Interface mutations in a nanobody designed against an ImmA/IrrE family metallo-endopeptidase

Target, the ImmA/IrrE family metallo-endopeptidase from Ruminococcus: MDYNICKDARIASWRCLIDCGVSELPVKPVWIAKHYGVECIDYAPLLHYGESGKVLRREDGRVQIILDPEQPETRKRITILHELGHYLLGHLDAVPLATPGDSTAWHPAEYAAEQFAISVLMPACVLWGLDIHTPVDIASVCNVSQRAARMRAERMETLYKQDRFLTHPLECQVYSQFHAFFRAAKKEKTTLSGQSGL

Starting nanobody, numbered sequentially along the chain: EVQLVESGGGLVQPGGSLTLSCAASGFTVGSRIMAWYRQAPGKKRELVAGISLLDFTRYMDSVKGRFTISRDNAKNSVYLQMNSLRAEDTAVYYCAATDWESGLFRYWGQGTLVTVSS

In silico complex, binder last:
Amino acid sequence: MDYNICKDARIASWRCLIDCGVSELPVKPVWIAKHYGVECIDYAPLLHYGESGKVLRREDGRVQIILDPEQPETRKRITILHELGHYLLGHLDAVPLATPGDSTAWHPAEYAAEQFAISVLMPACVLWGLDIHTPVDIASVCNVSQRAARMRAERMETLYKQDRFLTHPLECQVYSQFHAFFRAAKKEKTTLSGQSGL
Amino acid sequence: EVQLVESGGGLVQPGGSLTLSCAASGFTVGSRIMAWYRQAPGKKRELVAGISLLDFTRYMDSVKGRFTISRDNAKNSVYLQMNSLRAEDTAVYYCAATDWESGLFRYWGQGTLVTVSS
């Protein structure tokens, strides 16, 4: 049984992919954030020690994601979507991000934002449509770190065993949106198999 | 059986450093949100630092820039590096992990005492 916060994060990820018209992997996190009017800024001085990024709401209502320019591309990509997840899931309004004393609420919001980021970068129904199982293939197709890919591969194993794909209308819509991508990937496999004849 | 075992506490002078360790068994630390909490005498237990599945970290304001949470998946352990220690950091420090199904911190270590005294 899925955790309710995970379900809300998955629904938000499907809406995000649909709203932005995402139809191929790897996704483009800066373009996705821009779709929601969210600016990504490389400016480490606004980051505290150990922070990979943060999301800020300005007084004029503009929303900015602050990034560390020294971080690897794969880290920046997941950080953008993690912070965007906080924004789209309402965490800037409902949960004070800067108040550790109220911290019993911290971990549900962080978990939801992380599940959002994972689901946008590595959409389960798309990986299933590609018949992808290994961390190496996930990392290559999704442009994520090997560690993130291993984590997704372990989750995908559970989903494959449970046959839990295309169980929600939004998920089905995402799957449909990637149809040309699946066809292109299939054609490439068939071409390589047919052309290996030595 | 899930178990969390903290170590590394002790007596330290103000301005000093300590590294706390939390060894986990019965689950993979990379599969859970992990956190350090602390409780000083007569006070409520409070979050000190947390680390998500993908290493997004959270710190209470008073420890930002001084404390670092980290994870070593090969050793199935979580650490808290504490620098520039102050008297107000004196507390029992607890390692905690979320339960996969509920998402609540259901697993706790026994605690390790950190005393900062001049």
């Amino acid at each position: 049984m899925d955790y309710n916060i995970c379900k809300d994060a998955r629904i938000a990820s499907w809406r995000c992919l649909i709203d932005c018209g995402v139809s191929e992997l790897p996704v483009k996190p800066v373009w996705i954030a821009k779709h929601y009017g969210v600016e990504c800024i490389d400016y480490a001085p606004l980051l505290h020690y150990g922070e990979s990024g943060k999301v800020l709401r300005r007084e004029d209502g503009r929303v900015q994601i602050i990034l560390d320019p020294e971080q690897p591309e794969t880290r920046k990509r997941i950080t953008i979507l993690h912070e965007l997840g906080h924004y789209l899931l309402g965490h800037l309004d409902a949960v004070p991000l800067a108040t550790p004393g109220d911290s019993t609420a911290w971990h549900p919001a962080e978990y939801a934002a992380e599940q959002f980021a994972i689901s946008v970068l590595m959409p389960a129904c798309v990986l299933w449509g590609l018949d992808i199982h290994t961390p190496v293939d996930i990392a290559s197709v999704c442009n994520v770190s090997q560690r993130a890919a291993r984590m997704r591969a372990e989750r995908m194993e559970t989903l494959y065993k449970q046959d839990r794909f295309l169980t929600h209308p939004l998920e089905c819509q995402v799957y449909s949106q990637f149809h040309a991508f699946f066809r292109a990937a299939k054609k490439e496999k068939t071409t390589l198999s047919g052309q290996s004849g030595l | 059986e899930v178990q969390l075992v903290e170590s590394g506490g002790g007596l330290v002078q103000p301005g000093g450093s300590l590294t706390l360790s939390c060894a986990a068994s019965g689950f993979t630390v990379g599969s859970r949100i992990m956190a350090w909490y602390r409780q000083a005498p007569g006070k409520k237990r409070e979050l000190v630092a947390g680390i998500s599945l993908l290493d997004f970290t959270r710190y209470m304001d008073s420890v930002k820039g001084r404390f670092t949470i980290s994870r070593d998946n090969a050793k199935n352990s979580v650490y808290l590096q504490m620098n520039s220690l102050r008297a107000e950091d004196t507390a029992v420090y607890y390692c905690a992990a979320t339960d996969w199904e509920s998402g609540l911190f259901r697993y706790w270590g026994q605690g390790t005492l950190v005393t900062v005294s001049s």

All structures shown here, and every gain, loss or lack of effect, are computed rather than measured.

1. The first trial puts tyrosine in place of the binder's Arg58, in CDR2, and aspartate in place of Glu101, in CDR3. The pair is predicted to strengthen binding. Tyr58 keeps the arginine's contact with target Trp106, though not with Leu97. Glu101 only grazes target Tyr3, whereas the shorter Asp101 forms a salt bridge with target Arg155. Either the aromatic contact or the charge pair could account for the gain, and both mutations are carried forward.

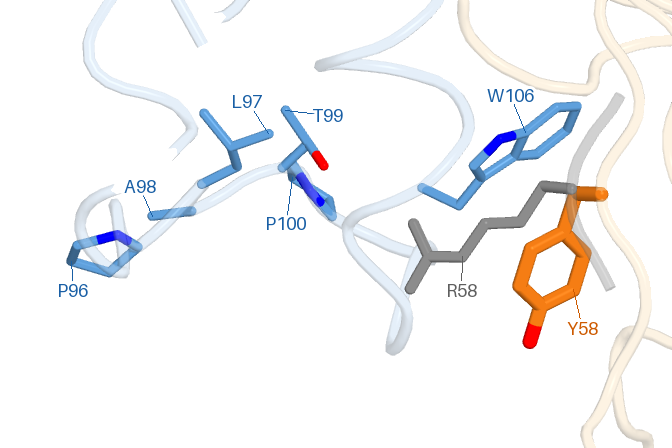
Tyrosine (orange) in place of Arg58 (gray), with target residues including Leu97 and Trp106 in blue. Throughout, dashed lines are the polar contacts of just the one model drawn; only those that persist from model to model count as bonds in the text.

2. Glutamate in place of Asp55, in CDR2, leaves predicted binding about the same. Both acids form a salt bridge with target Arg147 and a backbone hydrogen bond to target Arg75. The longer glutamate also lies against Arg147, while binder Leu53 loses its packing with target Glu114. Either length of acid appears to serve, and Asp55 stays.

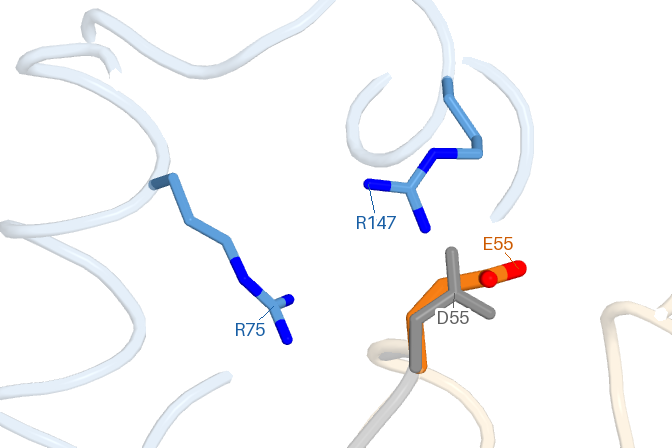
Glutamate in place of Asp55, with target Arg75 and Arg147.

3. Leucine goes in place of both Phe56, in CDR2, and Ser102, in CDR3. The variant ranks far lower than the best design so far. Phe56 rests against target Ser52, Arg75, Ile78, Thr79 and His82, of which leucine keeps only His82. Leu102 meets target Tyr3, where serine only brushes Ile5 and Tyr111. The binder shifts, gaining hydrogen bonds to target Glu154 and Ser103 but losing others to Arg75 and Tyr111, along with the Arg155 salt bridge. The mutations' effects cannot be separated, and neither is kept.

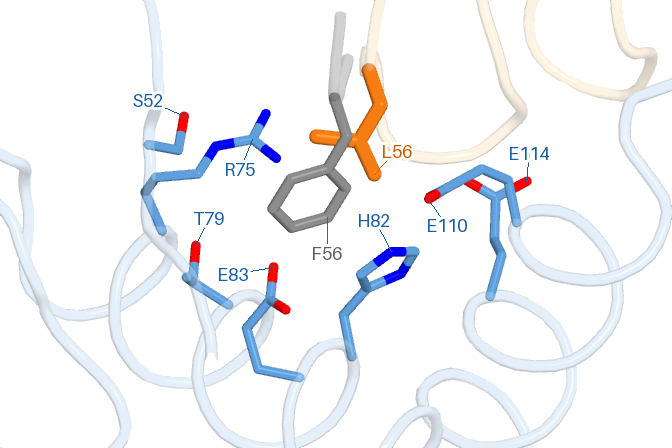
Leucine in place of Phe56, with target residues including Ser52, Arg75, Thr79 and His82.

4. With glutamate in place of Trp100, in CDR3, the ranking is essentially unchanged. The hydrogen bond to target Tyr111 survives, since the backbone makes it. Target Arg155 loses both the tryptophan's packing and its salt bridge with binder Asp101, and the contacts do not explain why this costs so little. Trp100 is retained.

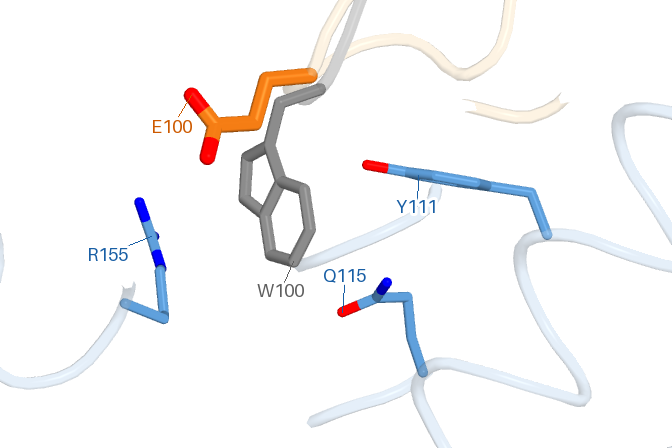
Glutamate in place of Trp100, with target Tyr111, Gln115 and Arg155.

5. This trial combines isoleucine in place of Leu54 with phenylalanine in place of Asp55, both in CDR2. The combination is strongly disfavored by the calculation. Ile54 still touches target Ile78 and Glu114, but trades Met151 for Ile118, and its backbone bonds to Arg147 instead of Arg75. Phe55 settles against target Ser52, Arg75 and Ile78 but cannot pair with the charge of Arg147. Binder Asp101 also loses its salt bridge. Lost charge pairing is a plausible cause, although isoleucine's branching near the backbone may contribute. Both mutations are dropped.

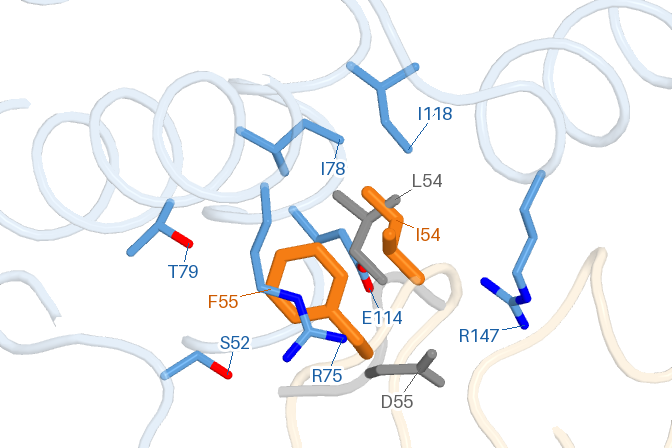
Isoleucine in place of Leu54 and phenylalanine in place of Asp55, with target residues including Arg75, Ile78, Glu114 and Arg147.

6. Histidine in place of Phe56 makes the nanobody much less likely to bind, by the model. The smaller, polar ring hydrogen-bonds to target Ser52 and Glu110 and stays against His82, but gives up Arg75, Ile78 and Thr79. The backbone bond from binder Asp55 to target Arg75 also goes. The new polar contacts apparently fail to repay these losses, and Phe56 remains.

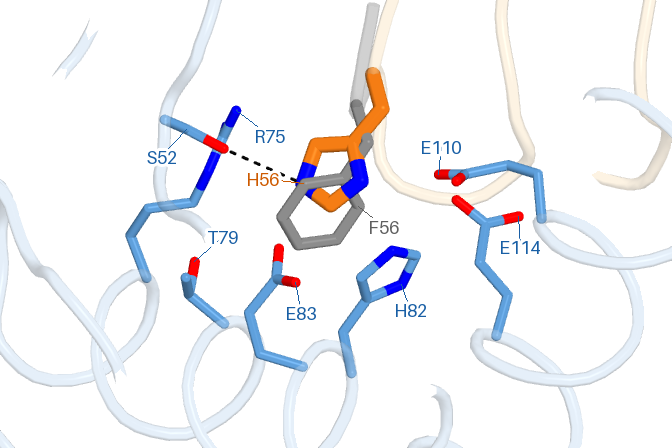
Histidine in place of Phe56, with target residues including Ser52, His82 and Glu110.

7. With glycine in place of Phe105, in CDR3, predicted binding is far weaker. The phenylalanine lies against target His107, while the glycine variant cannot be placed reliably on the target, so its contacts are unknown. Removing the ring probably takes away packing that holds CDR3 in position. The mutation is not kept.

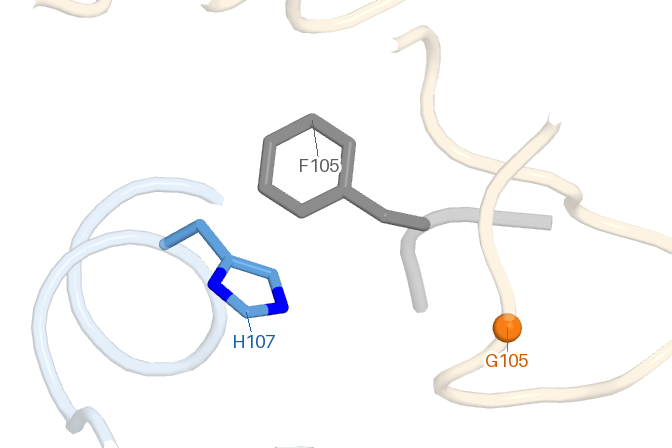
Glycine in place of Phe105, laid onto the earlier design's pose, with target His107.

8. Glutamate in place of Phe56 ranks far below the best design so far. It hydrogen-bonds to target Ser52 but reproduces none of the ring's packing, and binder Asp55 again loses its bond to target Arg75. It also brings negative charge near target Glu110 and Glu114, which may add repulsion. The variant is set aside.

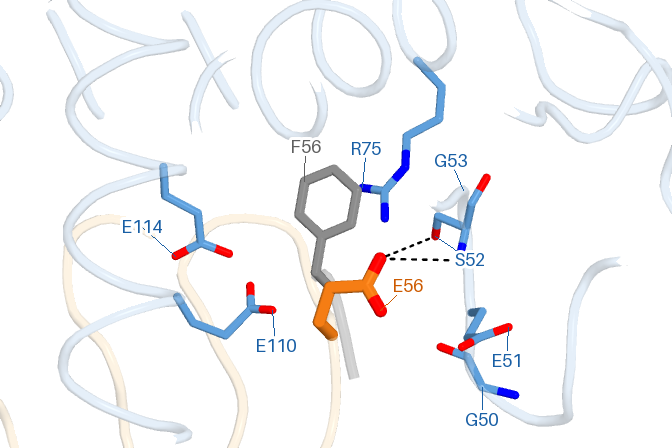
Glutamate in place of Phe56, with target residues including Ser52, Arg75, Glu110 and Glu114.

9. Phenylalanine in place of Ile33, in CDR1, is favored by the calculation. Isoleucine touches target Trp106 and Tyr111, and the larger ring keeps both while reaching Glu110 and Glu114. Binder Gly103 gains a backbone hydrogen bond to target His107, although binder Leu53 no longer packs against target Glu114. The broad aromatic side chain seems to cover this face of the target helix more fully. Phe33 is carried forward.

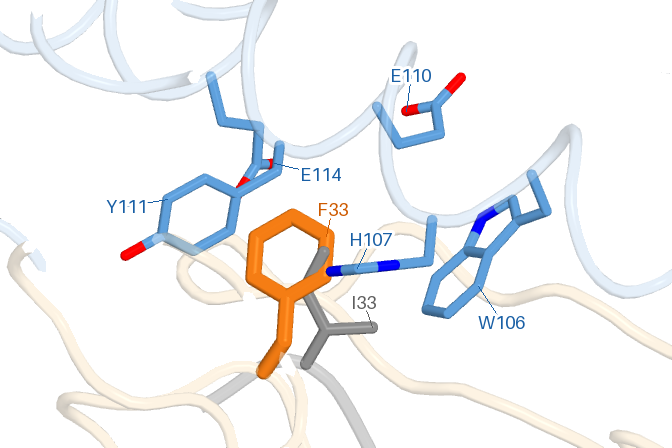
Phenylalanine in place of Ile33, with target Trp106, His107, Glu110, Tyr111 and Glu114.

10. Lysine in place of Phe56 is predicted to strengthen binding. The ring's contacts, here with target Ser52, Arg75, Thr79, His82 and Glu114, give way to packing and a salt bridge with Glu110. Binder Asp101 also gains a salt bridge with target Arg164. A flexible, positive side chain may compensate for the missing ring in a way that leucine, glutamate and the largely neutral histidine do not, although those were tried without Phe33. Lys56 joins the best design so far.

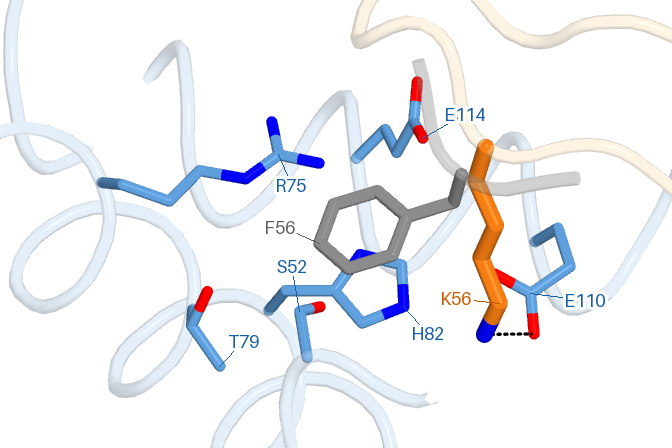
Lysine in place of Phe56, with target residues including His82, Glu110 and Glu114.

11. The binder's CDR2 receives phenylalanine in place of Gly50 and arginine in place of Ser52. By the model, this variant is far less likely to bind. Gly50 scarcely reaches target Trp106, whereas Phe50 presses against Trp106 and His107. Arg52 replaces the serine's hydrogen bond to target Glu114 with salt bridges to Glu110 and Glu114 and a hydrogen bond to His82. The binder moves, however, and its Gly30, Ser31 and Phe33 lose contacts with target Arg147, Glu154 and Trp106, respectively. Bulk at one or both sites probably unseats CDR1, and neither mutation is retained.

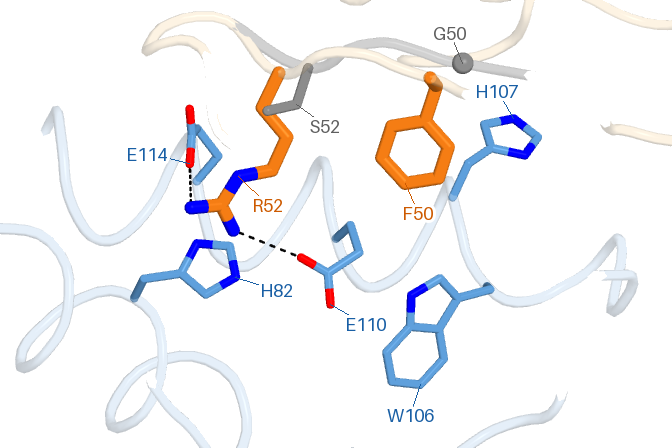
Arginine in place of binder Ser52 and phenylalanine in place of Gly50, with target His82, Trp106, His107, Glu110 and Glu114.

12. The calculation strongly disfavors tyrosine in place of Ser102, in CDR3. Serine only skims target Ile5 and Cys6, while tyrosine rests on Asn4, and new backbone hydrogen bonds reach target Glu154 and Tyr111. These contacts do not account for the drop. Ser102 stays.

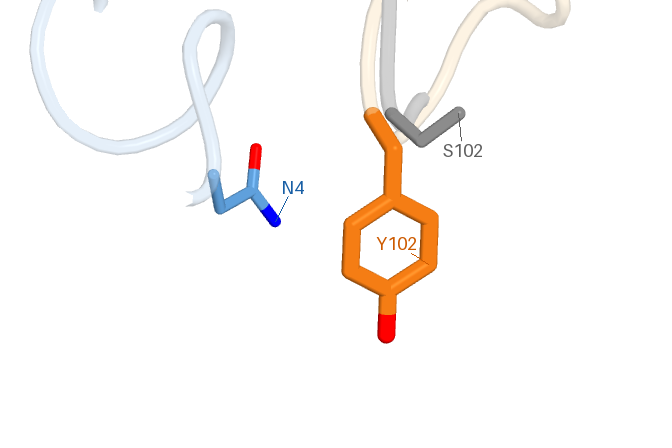
Tyrosine in place of Ser102, with target Asn4.

13. Alanine in place of Leu54 is paired with arginine in place of Lys56. Predicted binding is much weaker. Alanine loses the leucine's packing against target Ile78 and Glu114 and its backbone bond to Arg75. Arg56 keeps the salt bridge with target Glu110, adds another with Glu83 and hydrogen-bonds to His82. Binder Gly30 loses its bond to target Arg147. The missing leucine packing is a likely cause, but arginine is not tested alone and may share responsibility. Neither mutation is kept.

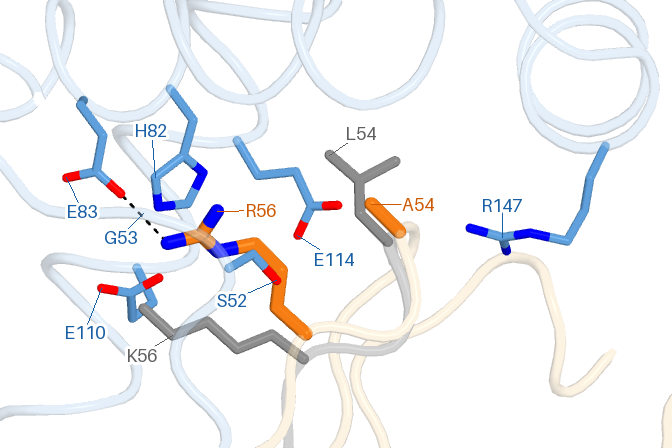
Arginine in place of Lys56 and alanine in place of Leu54, with target residues including His82, Glu83, Glu110 and Glu114.

14. Isoleucine in place of the binder's Ser52 ranks far lower than the best design so far. Serine hydrogen-bonds to target Glu114, which an isoleucine side chain cannot do, and the variant's placement is too uncertain to assign contacts. Together with trial 11, this suggests that the site suits a small, polar residue. The serine is retained.

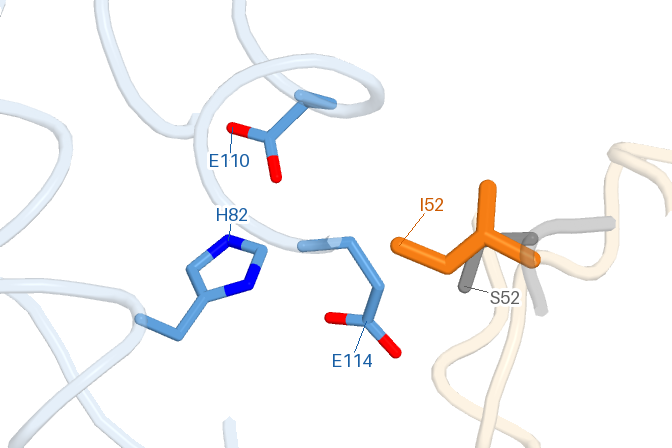
Isoleucine in place of binder Ser52, with target His82, Glu110 and Glu114.

15. Lysine in place of Phe105 is predicted to weaken binding greatly. In the best design so far, the ring lies against target Trp106 and His107, and the lysine variant yields no dependable model of the complex. A long, charged chain appears to be no substitute for a flat, nonpolar surface, so Phe105 stays.

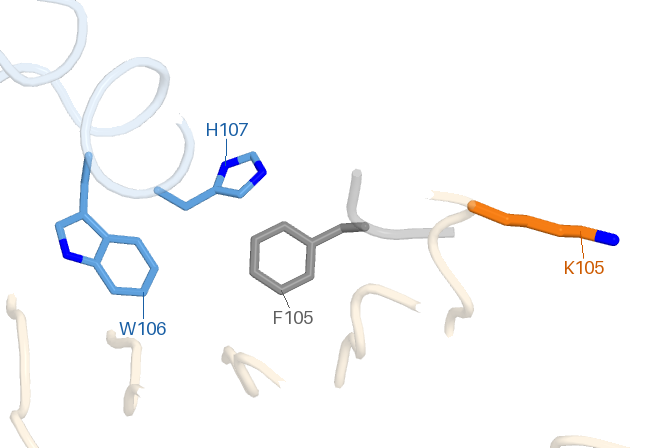
Lysine in place of Phe105, laid onto the earlier design's pose, with target Trp106 and His107.

16. With leucine in place of Asp101, the model finds the nanobody much less likely to bind. The salt bridges with target Arg155 and Arg164 disappear, leaving only glancing contact with Asn4, Cys6 and Lys7. Binder Trp100 also comes away from target Gln115 and Met151. The acid probably anchors this part of CDR3 to the basic patch, and Asp101 remains.

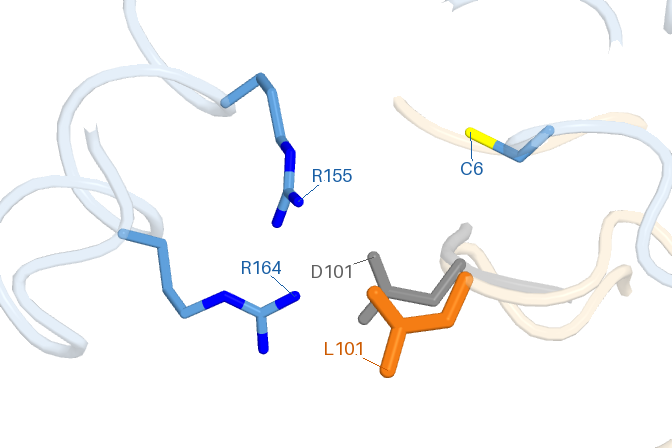
Leucine in place of Asp101, with target Cys6, Arg155 and Arg164.

17. Serine in place of Phe105 is heavily disfavored by the calculation. The ring that meets target Trp106 and His107 is removed, and the binder's position is again unresolved. Glycine, lysine and serine fare alike, which points to a need for a large hydrophobic side chain, perhaps an aromatic one. The mutation is dropped.

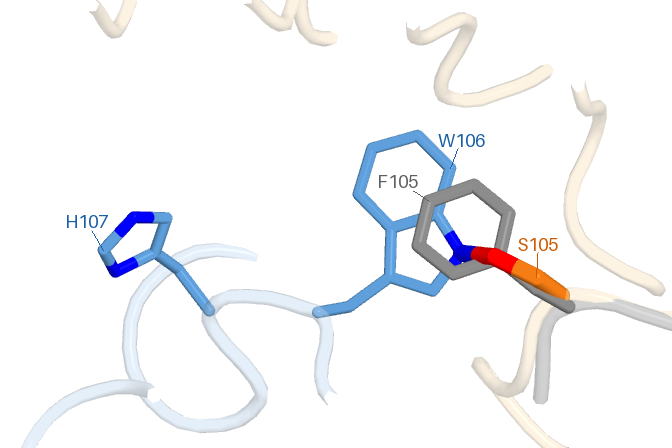
Serine in place of Phe105, with target Trp106 and His107.

The best design overall comes from trial 10 and ranks far higher than the start, from which it differs by Phe33, Lys56, Tyr58 and Asp101.

Its sequence: EVQLVESGGGLVQPGGSLTLSCAASGFTVGSRFMAWYRQAPGKKRELVAGISLLDKTYYMDSVKGRFTISRDNAKNSVYLQMNSLRAEDTAVYYCAATDWDSGLFRYWGQGTLVTVSS

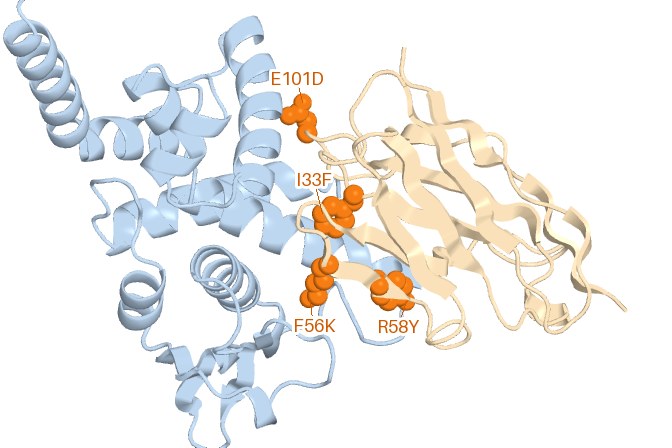
The final complex, with the target in pale blue, the binder in pale orange and the side chains that differ from the start as orange spheres.

Against this target, the predictions favor a binder that covers the helix from Trp106 to Glu114 with aromatic side chains and matches the charges around it. Binder Phe33 and Phe105 supply that cover, joined by Tyr58, whose separate contribution is untested. The favored charges are lysine at binder position 56 for target Glu110, aspartate at 101 for target Arg155 and Arg164, and either acid at 55 for target Arg147. In CDR2, a small hydrogen-bonding residue at 52 and leucine at 54 appear to seat the loop against target Glu114 and Ile78. Binder position 100, which bonds through its backbone, accepts tryptophan or glutamate.

The predictions disfavor removing the binder's ring at 105 or its acid at 101, putting histidine or glutamate at 56, and adding bulk at 52 or 102. Extra local contacts are a poor guide on their own, especially when they come with a shifted binder and losses elsewhere in the interface.